Q: The target is carbon monoxide dehydrogenase from Actinomycetota.

Target sequence: MAGHTVTVKREVLAEPIVVWNTVTDVDHADKILTAVEKVERVDGVGFDVGTRWRETRRVMGRSETEEMWVVEAEAPRRAVIAAESNGTVYRTVMDFKPSSLGTTLVFSFTAETAGAGAGQKLMFAVLGKAGVKAAKASLEADLADIAKAIERRSRR

Starting binder: GLSLKEKLRRALNRLKKKYPGDPEVQSIADFNLDFVDEFFEDDGEENKPFADASFDDVTVDDLKRMRSLVLAFFHSR

A: All structures and outcomes here are computed predictions, not measurements.

Q: Could Glu41Asp/Leu71Val give the binder a tighter hold on the target?

A: No, the predicted hold stays similar. The shorter Asp41 keeps the salt bridge to target Lys133, and Val71 still rests against target Glu64 while adding Glu66. The starting binder remains the parent, the design each candidate is built on and compared with.

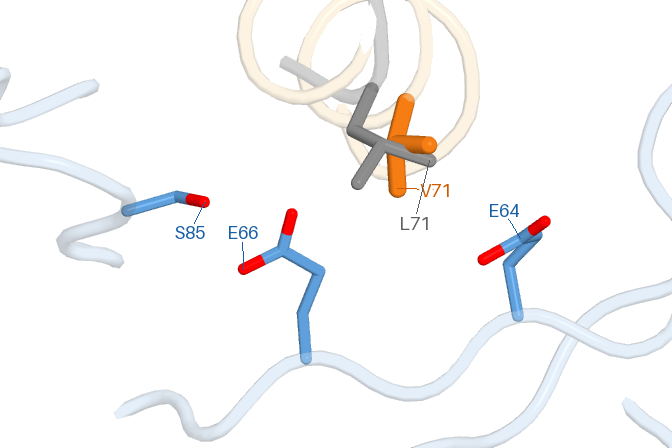
Leu71Val near target Glu64, Glu66 and Ser85, with the old side chain gray, the new one orange and target residues blue. The close-ups each come from a single predicted structure, whose polar contacts are dashed; the text follows the consensus of the predictions, so the two can differ.

Q: What does Phe31Trp/Lys64Met do to the binder's affinity?

A: Nothing meaningful; predicted affinity holds steady. Trp31 keeps the contacts with target Met60 and Arg62, trading Val59 for a hydrogen bond to Glu64. Binder residue 64 only grazes target Asn86 either way.

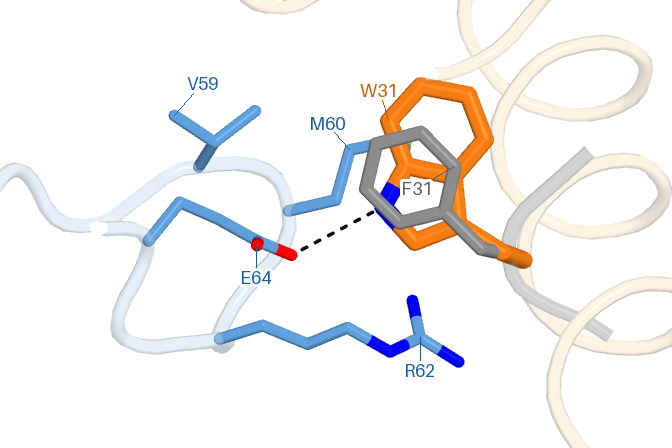
Phe31Trp beside target Val59, Met60, Arg62 and Glu64.

Q: Would Glu41Asp/Glu46Asp make the binder better?

A: Probably not; it looks unchanged. Both loop residues keep their charge and their target partners, Lys133 and Lys129 respectively, and Asp46 adds a backbone hydrogen bond.

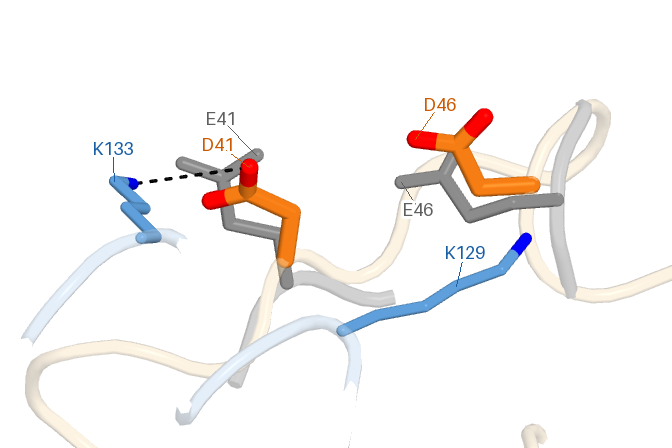
Glu41Asp and Glu46Asp with target Lys129 and Lys133.

Q: If we introduce Glu41Asp/Ser76Asn, should we expect an improvement?

A: No, expect no meaningful change. Asn76 loses serine's hydrogen bonds to target Arg57 and Asp142 but keeps its backbone bond to Thr92. Asp41 lets go of target Lys133. The lost links seem dispensable, though new contacts elsewhere may compensate.

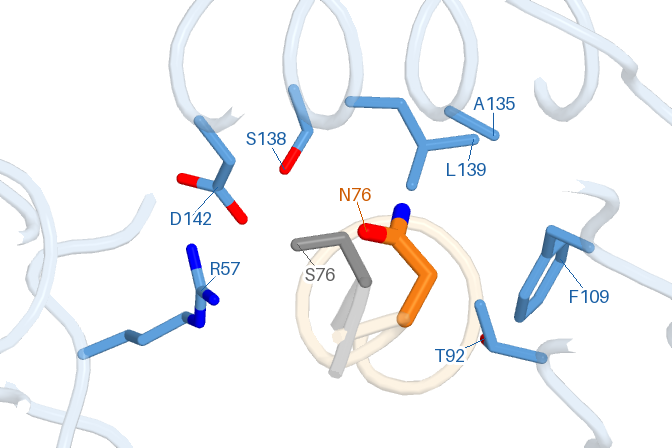
Ser76Asn among target Arg57, Thr92, Leu139 and Asp142.

Q: Could Met66Lys/Leu71Ala tighten the hold?

A: No, the model gives a looser hold. Lys66 puts a charge against target Met123 and Leu127, a greasy surface that should suit methionine better. Ala71 hardly reaches target Glu64, where leucine packed. Either mutation could be responsible.

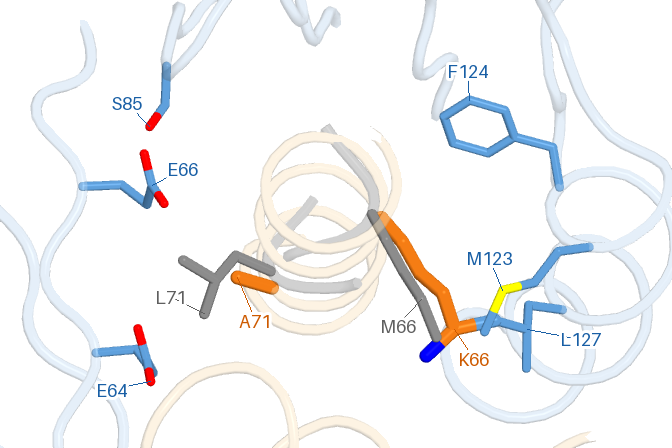
Met66Lys and Leu71Ala with target Glu64, Glu66, Met123 and Leu127.

Q: What does Asp34Pro/Glu41Arg do to affinity?

A: It lowers the predicted affinity. Pro34 gives up the salt bridge to target Arg62, and proline may disturb the binder's second helix, where Phe31 and Phe35 lose touch with target Met60. Arg41 also turns attraction to target Lys133 into likely repulsion.

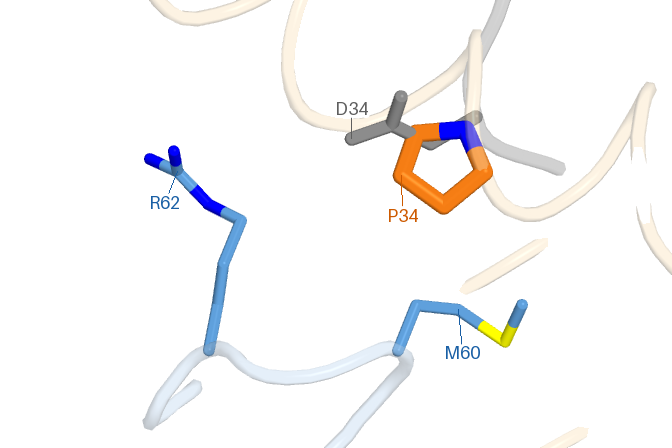
Asp34Pro beside target Met60 and Arg62.

Q: Would Glu46Asp/Ser54Asp make a better binder?

A: Probably not; it looks much the same. Asp46 forms a salt bridge with target Lys129, while residue 54 loses a faint contact with target Leu122. Exposed charge pairs often add little because water competes for them.

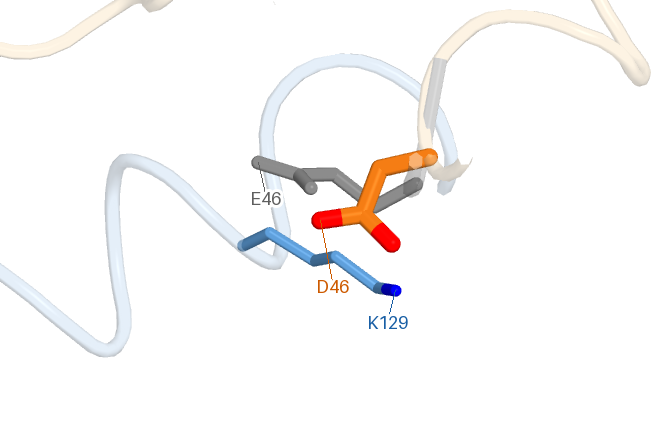
Glu46Asp next to target Lys129.

Q: Should we expect Phe39Tyr/Glu41Asp to help?

A: No, expect about the same. Tyr39 lies against target Met60 and Ala134 as phenylalanine does, so the hydroxyl appears tolerated. Asp41 only brushes target Lys133, again suggesting that this salt bridge is optional.

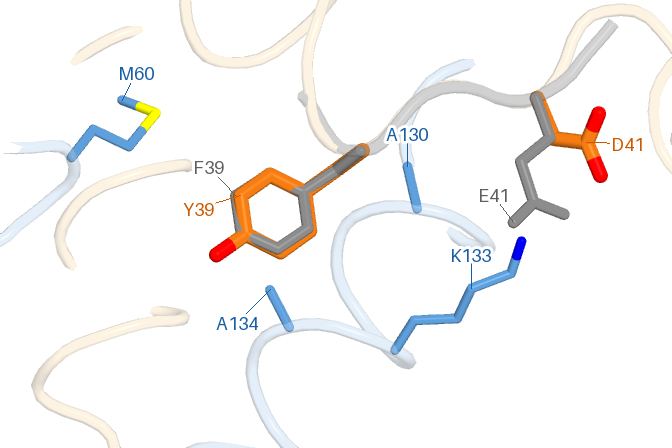
Phe39Tyr and Glu41Asp near target Met60, Lys133 and Ala134.

Q: Could Val36Tyr/Phe73Gly strengthen the hold?

A: No, the computed hold stays similar. Residue 36 is marginal to the interface either way, but Gly73 gives up a ring packed against target His4, Phe109, Gly131 and Ala135. The binder picks up contacts elsewhere, yet these don't clearly explain why so large a deletion is tolerated.

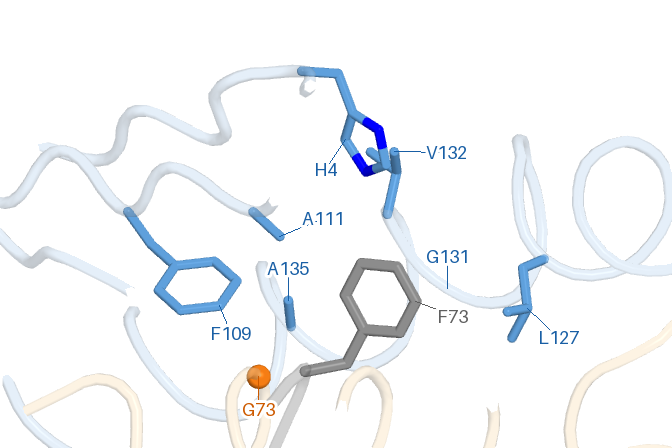
Phe73Gly among target His4, Phe109, Gly131 and Ala135.

Q: How does Leu69Pro/Arg77Glu affect affinity?

A: Predicted affinity falls. Proline lacks a backbone NH and may strain the binder's third helix; the backbone bond from residue 69 to target Tyr90 disappears. Glu77 pairs with target Arg57, but sits near the like-charged Glu55 and loses arginine's packing with Met94 and Phe107. Both mutations could contribute.

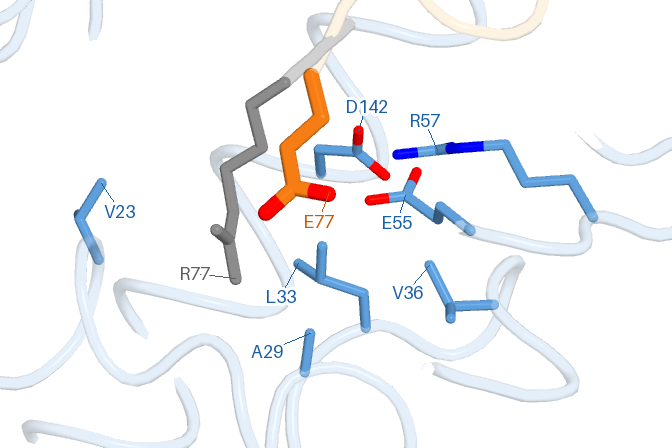
Arg77Glu near target Leu33, Glu55 and Arg57.

Q: Would Leu8Phe/Asp34Leu improve the binder?

A: Probably not; it looks worse. Phe8, in the first helix, gains packing against target Met123 and Leu127. Leu34, however, loses the salt bridge to target Arg62 and most of its contact with Met60, which may outweigh that gain.

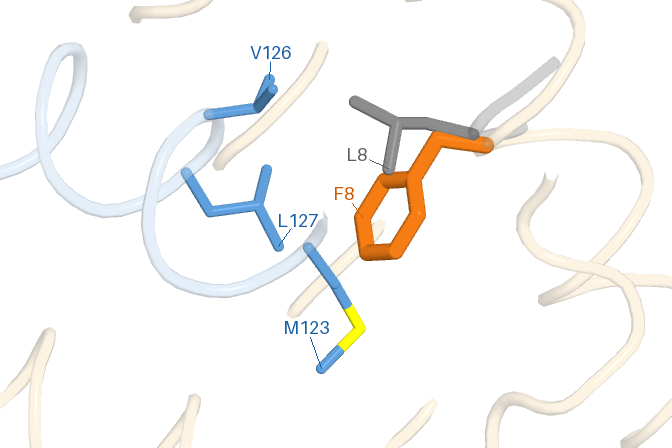
Leu8Phe beside target Met123, Val126 and Leu127.

Q: If we introduce Phe31Leu/Arg67Lys, should the binder improve?

A: No meaningful change is expected. Leu31 still covers target Met60 and Arg62, though not Val59, and Lys67 preserves the salt bridge to target Glu64. Hydrophobic bulk at 31 and positive charge at 67 seem sufficient.

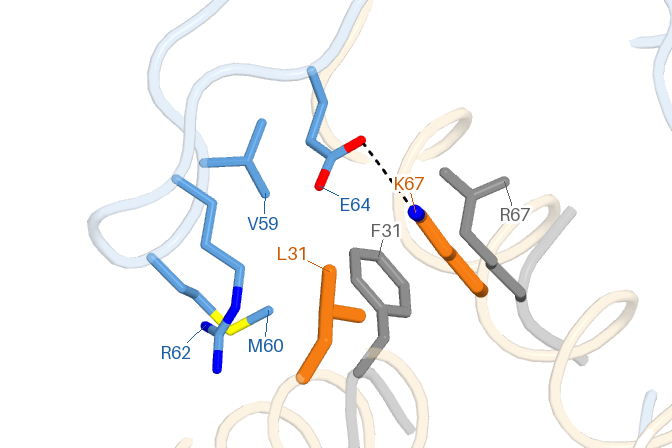
Phe31Leu and Arg67Lys with target Val59, Met60, Arg62 and Glu64.

Q: Could Asp37Asn/Lys48Arg give a tighter hold?

A: Yes, the predicted hold is far tighter, and this candidate becomes the parent. Neither position makes steady contact with the target before or after, so direct contacts don't explain it. Binder Leu4 and Phe40 shift from target Val126 to Ala125, and Phe35 exchanges Leu127 for Ala134. That suggests a reseating along the target helix, which can't be assigned to either mutation alone.

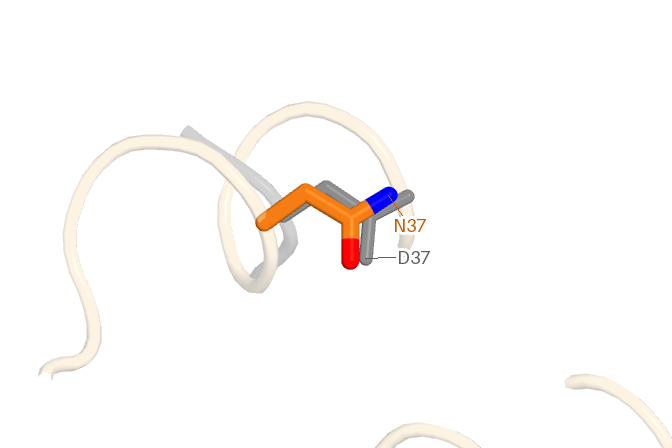
Asp37Asn, with no target residue close enough to draw.

Q: What does Asp34Phe/Asp62Asn do to this parent's affinity?

A: It lowers the predicted affinity sharply. Phe34 still touches target Met60 but cannot pair with Arg62. Asn62, in the third helix, barely reaches target Gly119, where aspartate packed, and binder Phe50 and Val58 also lose contacts. Removing either negative charge could matter.

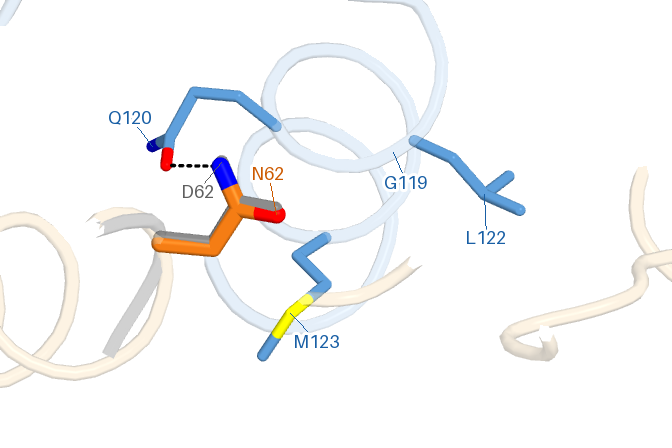
Asp62Asn near target Gly119, Gln120 and Met123.

Q: Would Phe40Asn/Phe55Met make the binder better?

A: Probably not; it looks worse. The small, polar Asn40 largely withdraws from target Ala125 and Ala130, while Met55 keeps target Leu122 but loses Lys121. These loop rings probably help by covering the target helix, though their separate shares are unknown.

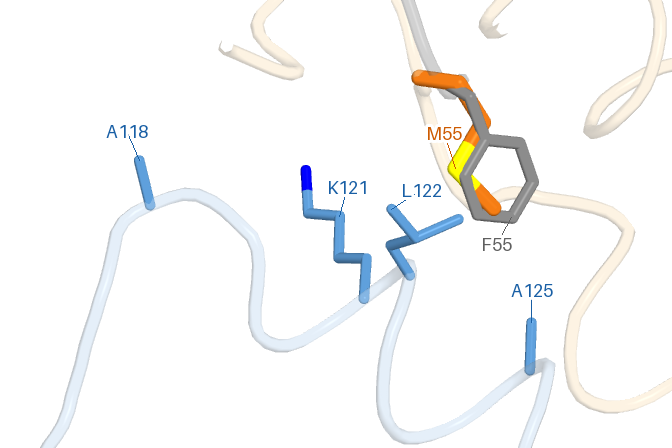
Phe55Met beside target Lys121, Leu122 and Ala125.

Q: With Val58Ala/His75Phe, should we expect an improvement?

A: Yes, an improvement is expected, and this becomes the parent. Ala58 loses valine's contacts with target Ala118 and Leu122. Phe75 gives up histidine's hydrogen bonds to the target backbone but keeps packing against Glu55, Arg57, Glu64 and Glu66, and adds Thr65 and Tyr90. Charged side chains have nonpolar stems, which plausibly make a good bed for the ring.

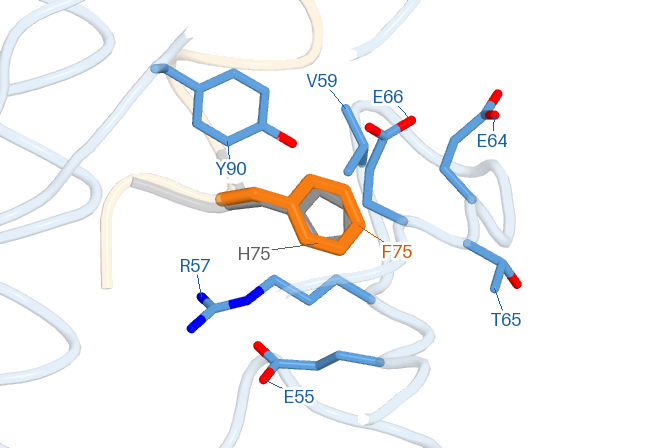
His75Phe against target Glu55, Arg57, Glu64, Thr65, Glu66 and Tyr90.

Q: Could Asp34Glu/Asp62Tyr tighten the hold?

A: No, the modelled hold is far looser. Glu34 keeps the salt bridge to target Arg62, and Tyr62 packs against target Met123, which aspartate only grazed. Binder Leu4 and Phe40 slip from target Ala125 back to Val126, so the earlier reseating may be partly undone. Keeping the salt bridge is not enough to protect this candidate.

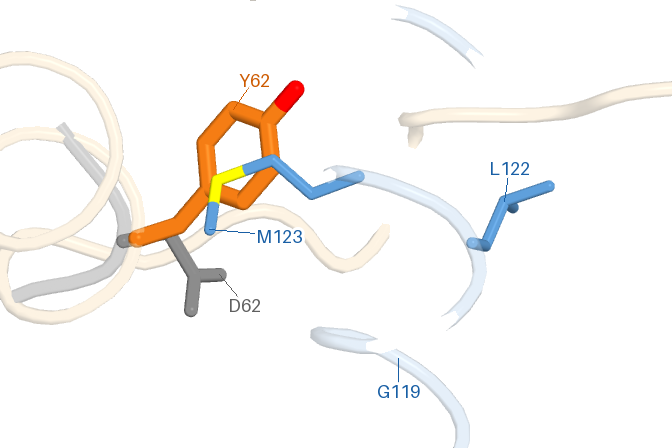
Asp62Tyr near target Gly119, Leu122 and Met123.

Q: What does Ala58Val/Asp61Glu do to affinity?

A: Predicted affinity holds steady. Val58 recovers its contacts with target Ala118 and Leu122, while residue 61 stays off the interface. Since restoring valine changes little, Phe75 is the likelier source of the Val58Ala/His75Phe gain.

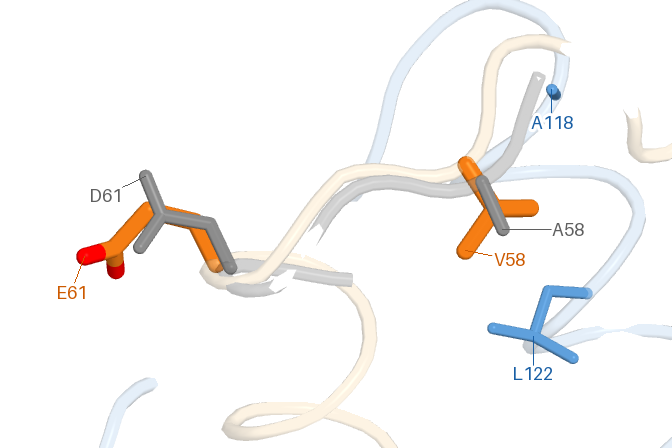
Ala58Val and Asp61Glu with target Ala118 and Leu122.

Q: Would Leu15Lys/Ala58Val make the binder better?

A: Probably not; it looks unchanged. Residue 15 has no steady target contact in either form. Val58 again meets target Ala118 and Leu122, while binder Ser54 again loses its backbone bond to target Lys121, a possible trade-off.

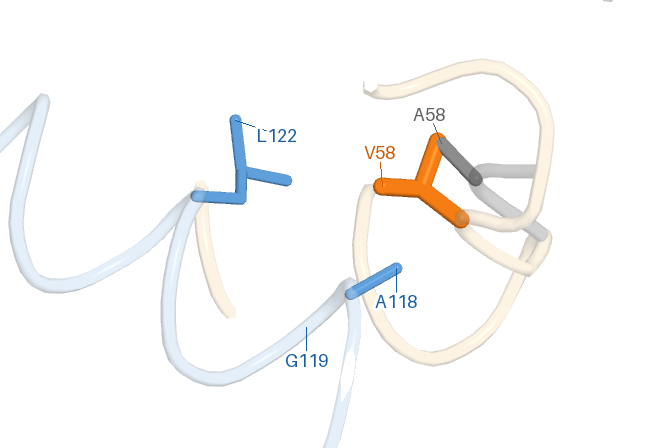
Ala58Val beside target Ala118, Gly119 and Leu122.

Q: Which design comes out best overall?

A: The one carrying Asp37Asn/Lys48Arg/Val58Ala/His75Phe. It is predicted to bind far better than the starting design, with a confidently modelled interface.

Final binder: GLSLKEKLRRALNRLKKKYPGDPEVQSIADFNLDFVNEFFEDDGEENRPFADASFDDATVDDLKRMRSLVLAFFFSR

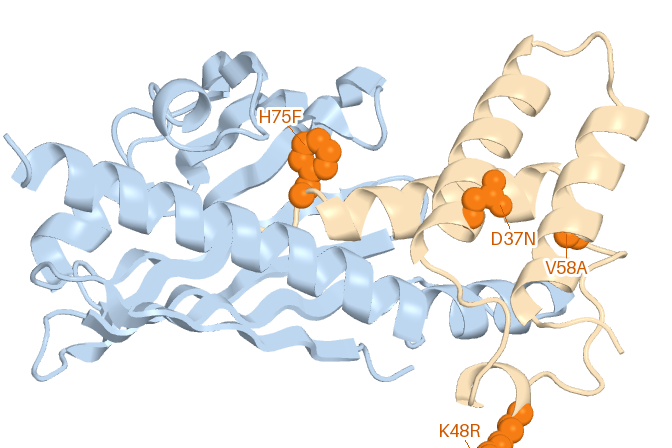
The final complex, with the target pale blue, the binder pale orange and side chains that differ from the start as orange spheres.

Q: What does this target want from a binder?

A: The predictions favor hydrophobic cover along the target helix from Lys121 to Ala135, supplied by binder Phe35, Phe39, Phe40, Phe50, Phe55, Met66 and Leu69. Phe73 packs there too, although a candidate with glycine holds up. Against the target's strands, they favor phenylalanine at 75, leucine or valine at 71, and a positive residue at 67 facing target Glu64. Position 31 accepts various large hydrophobic side chains over target Met60.

They also favor keeping Asn37 and Arg48 together, despite their lack of direct contact. Asp34, paired with target Arg62, and Asp62 are best retained: every candidate changing either fares worse, though always with another mutation present. The same caveat applies to the other things to avoid, namely proline at 34 or 69, lysine at 66, alanine at 71, charge reversal at 41 or 77, and loss of the rings at 40 and 55. Shortening the acids at 41 and 46, or switching between alanine and valine at 58, is predicted to matter little.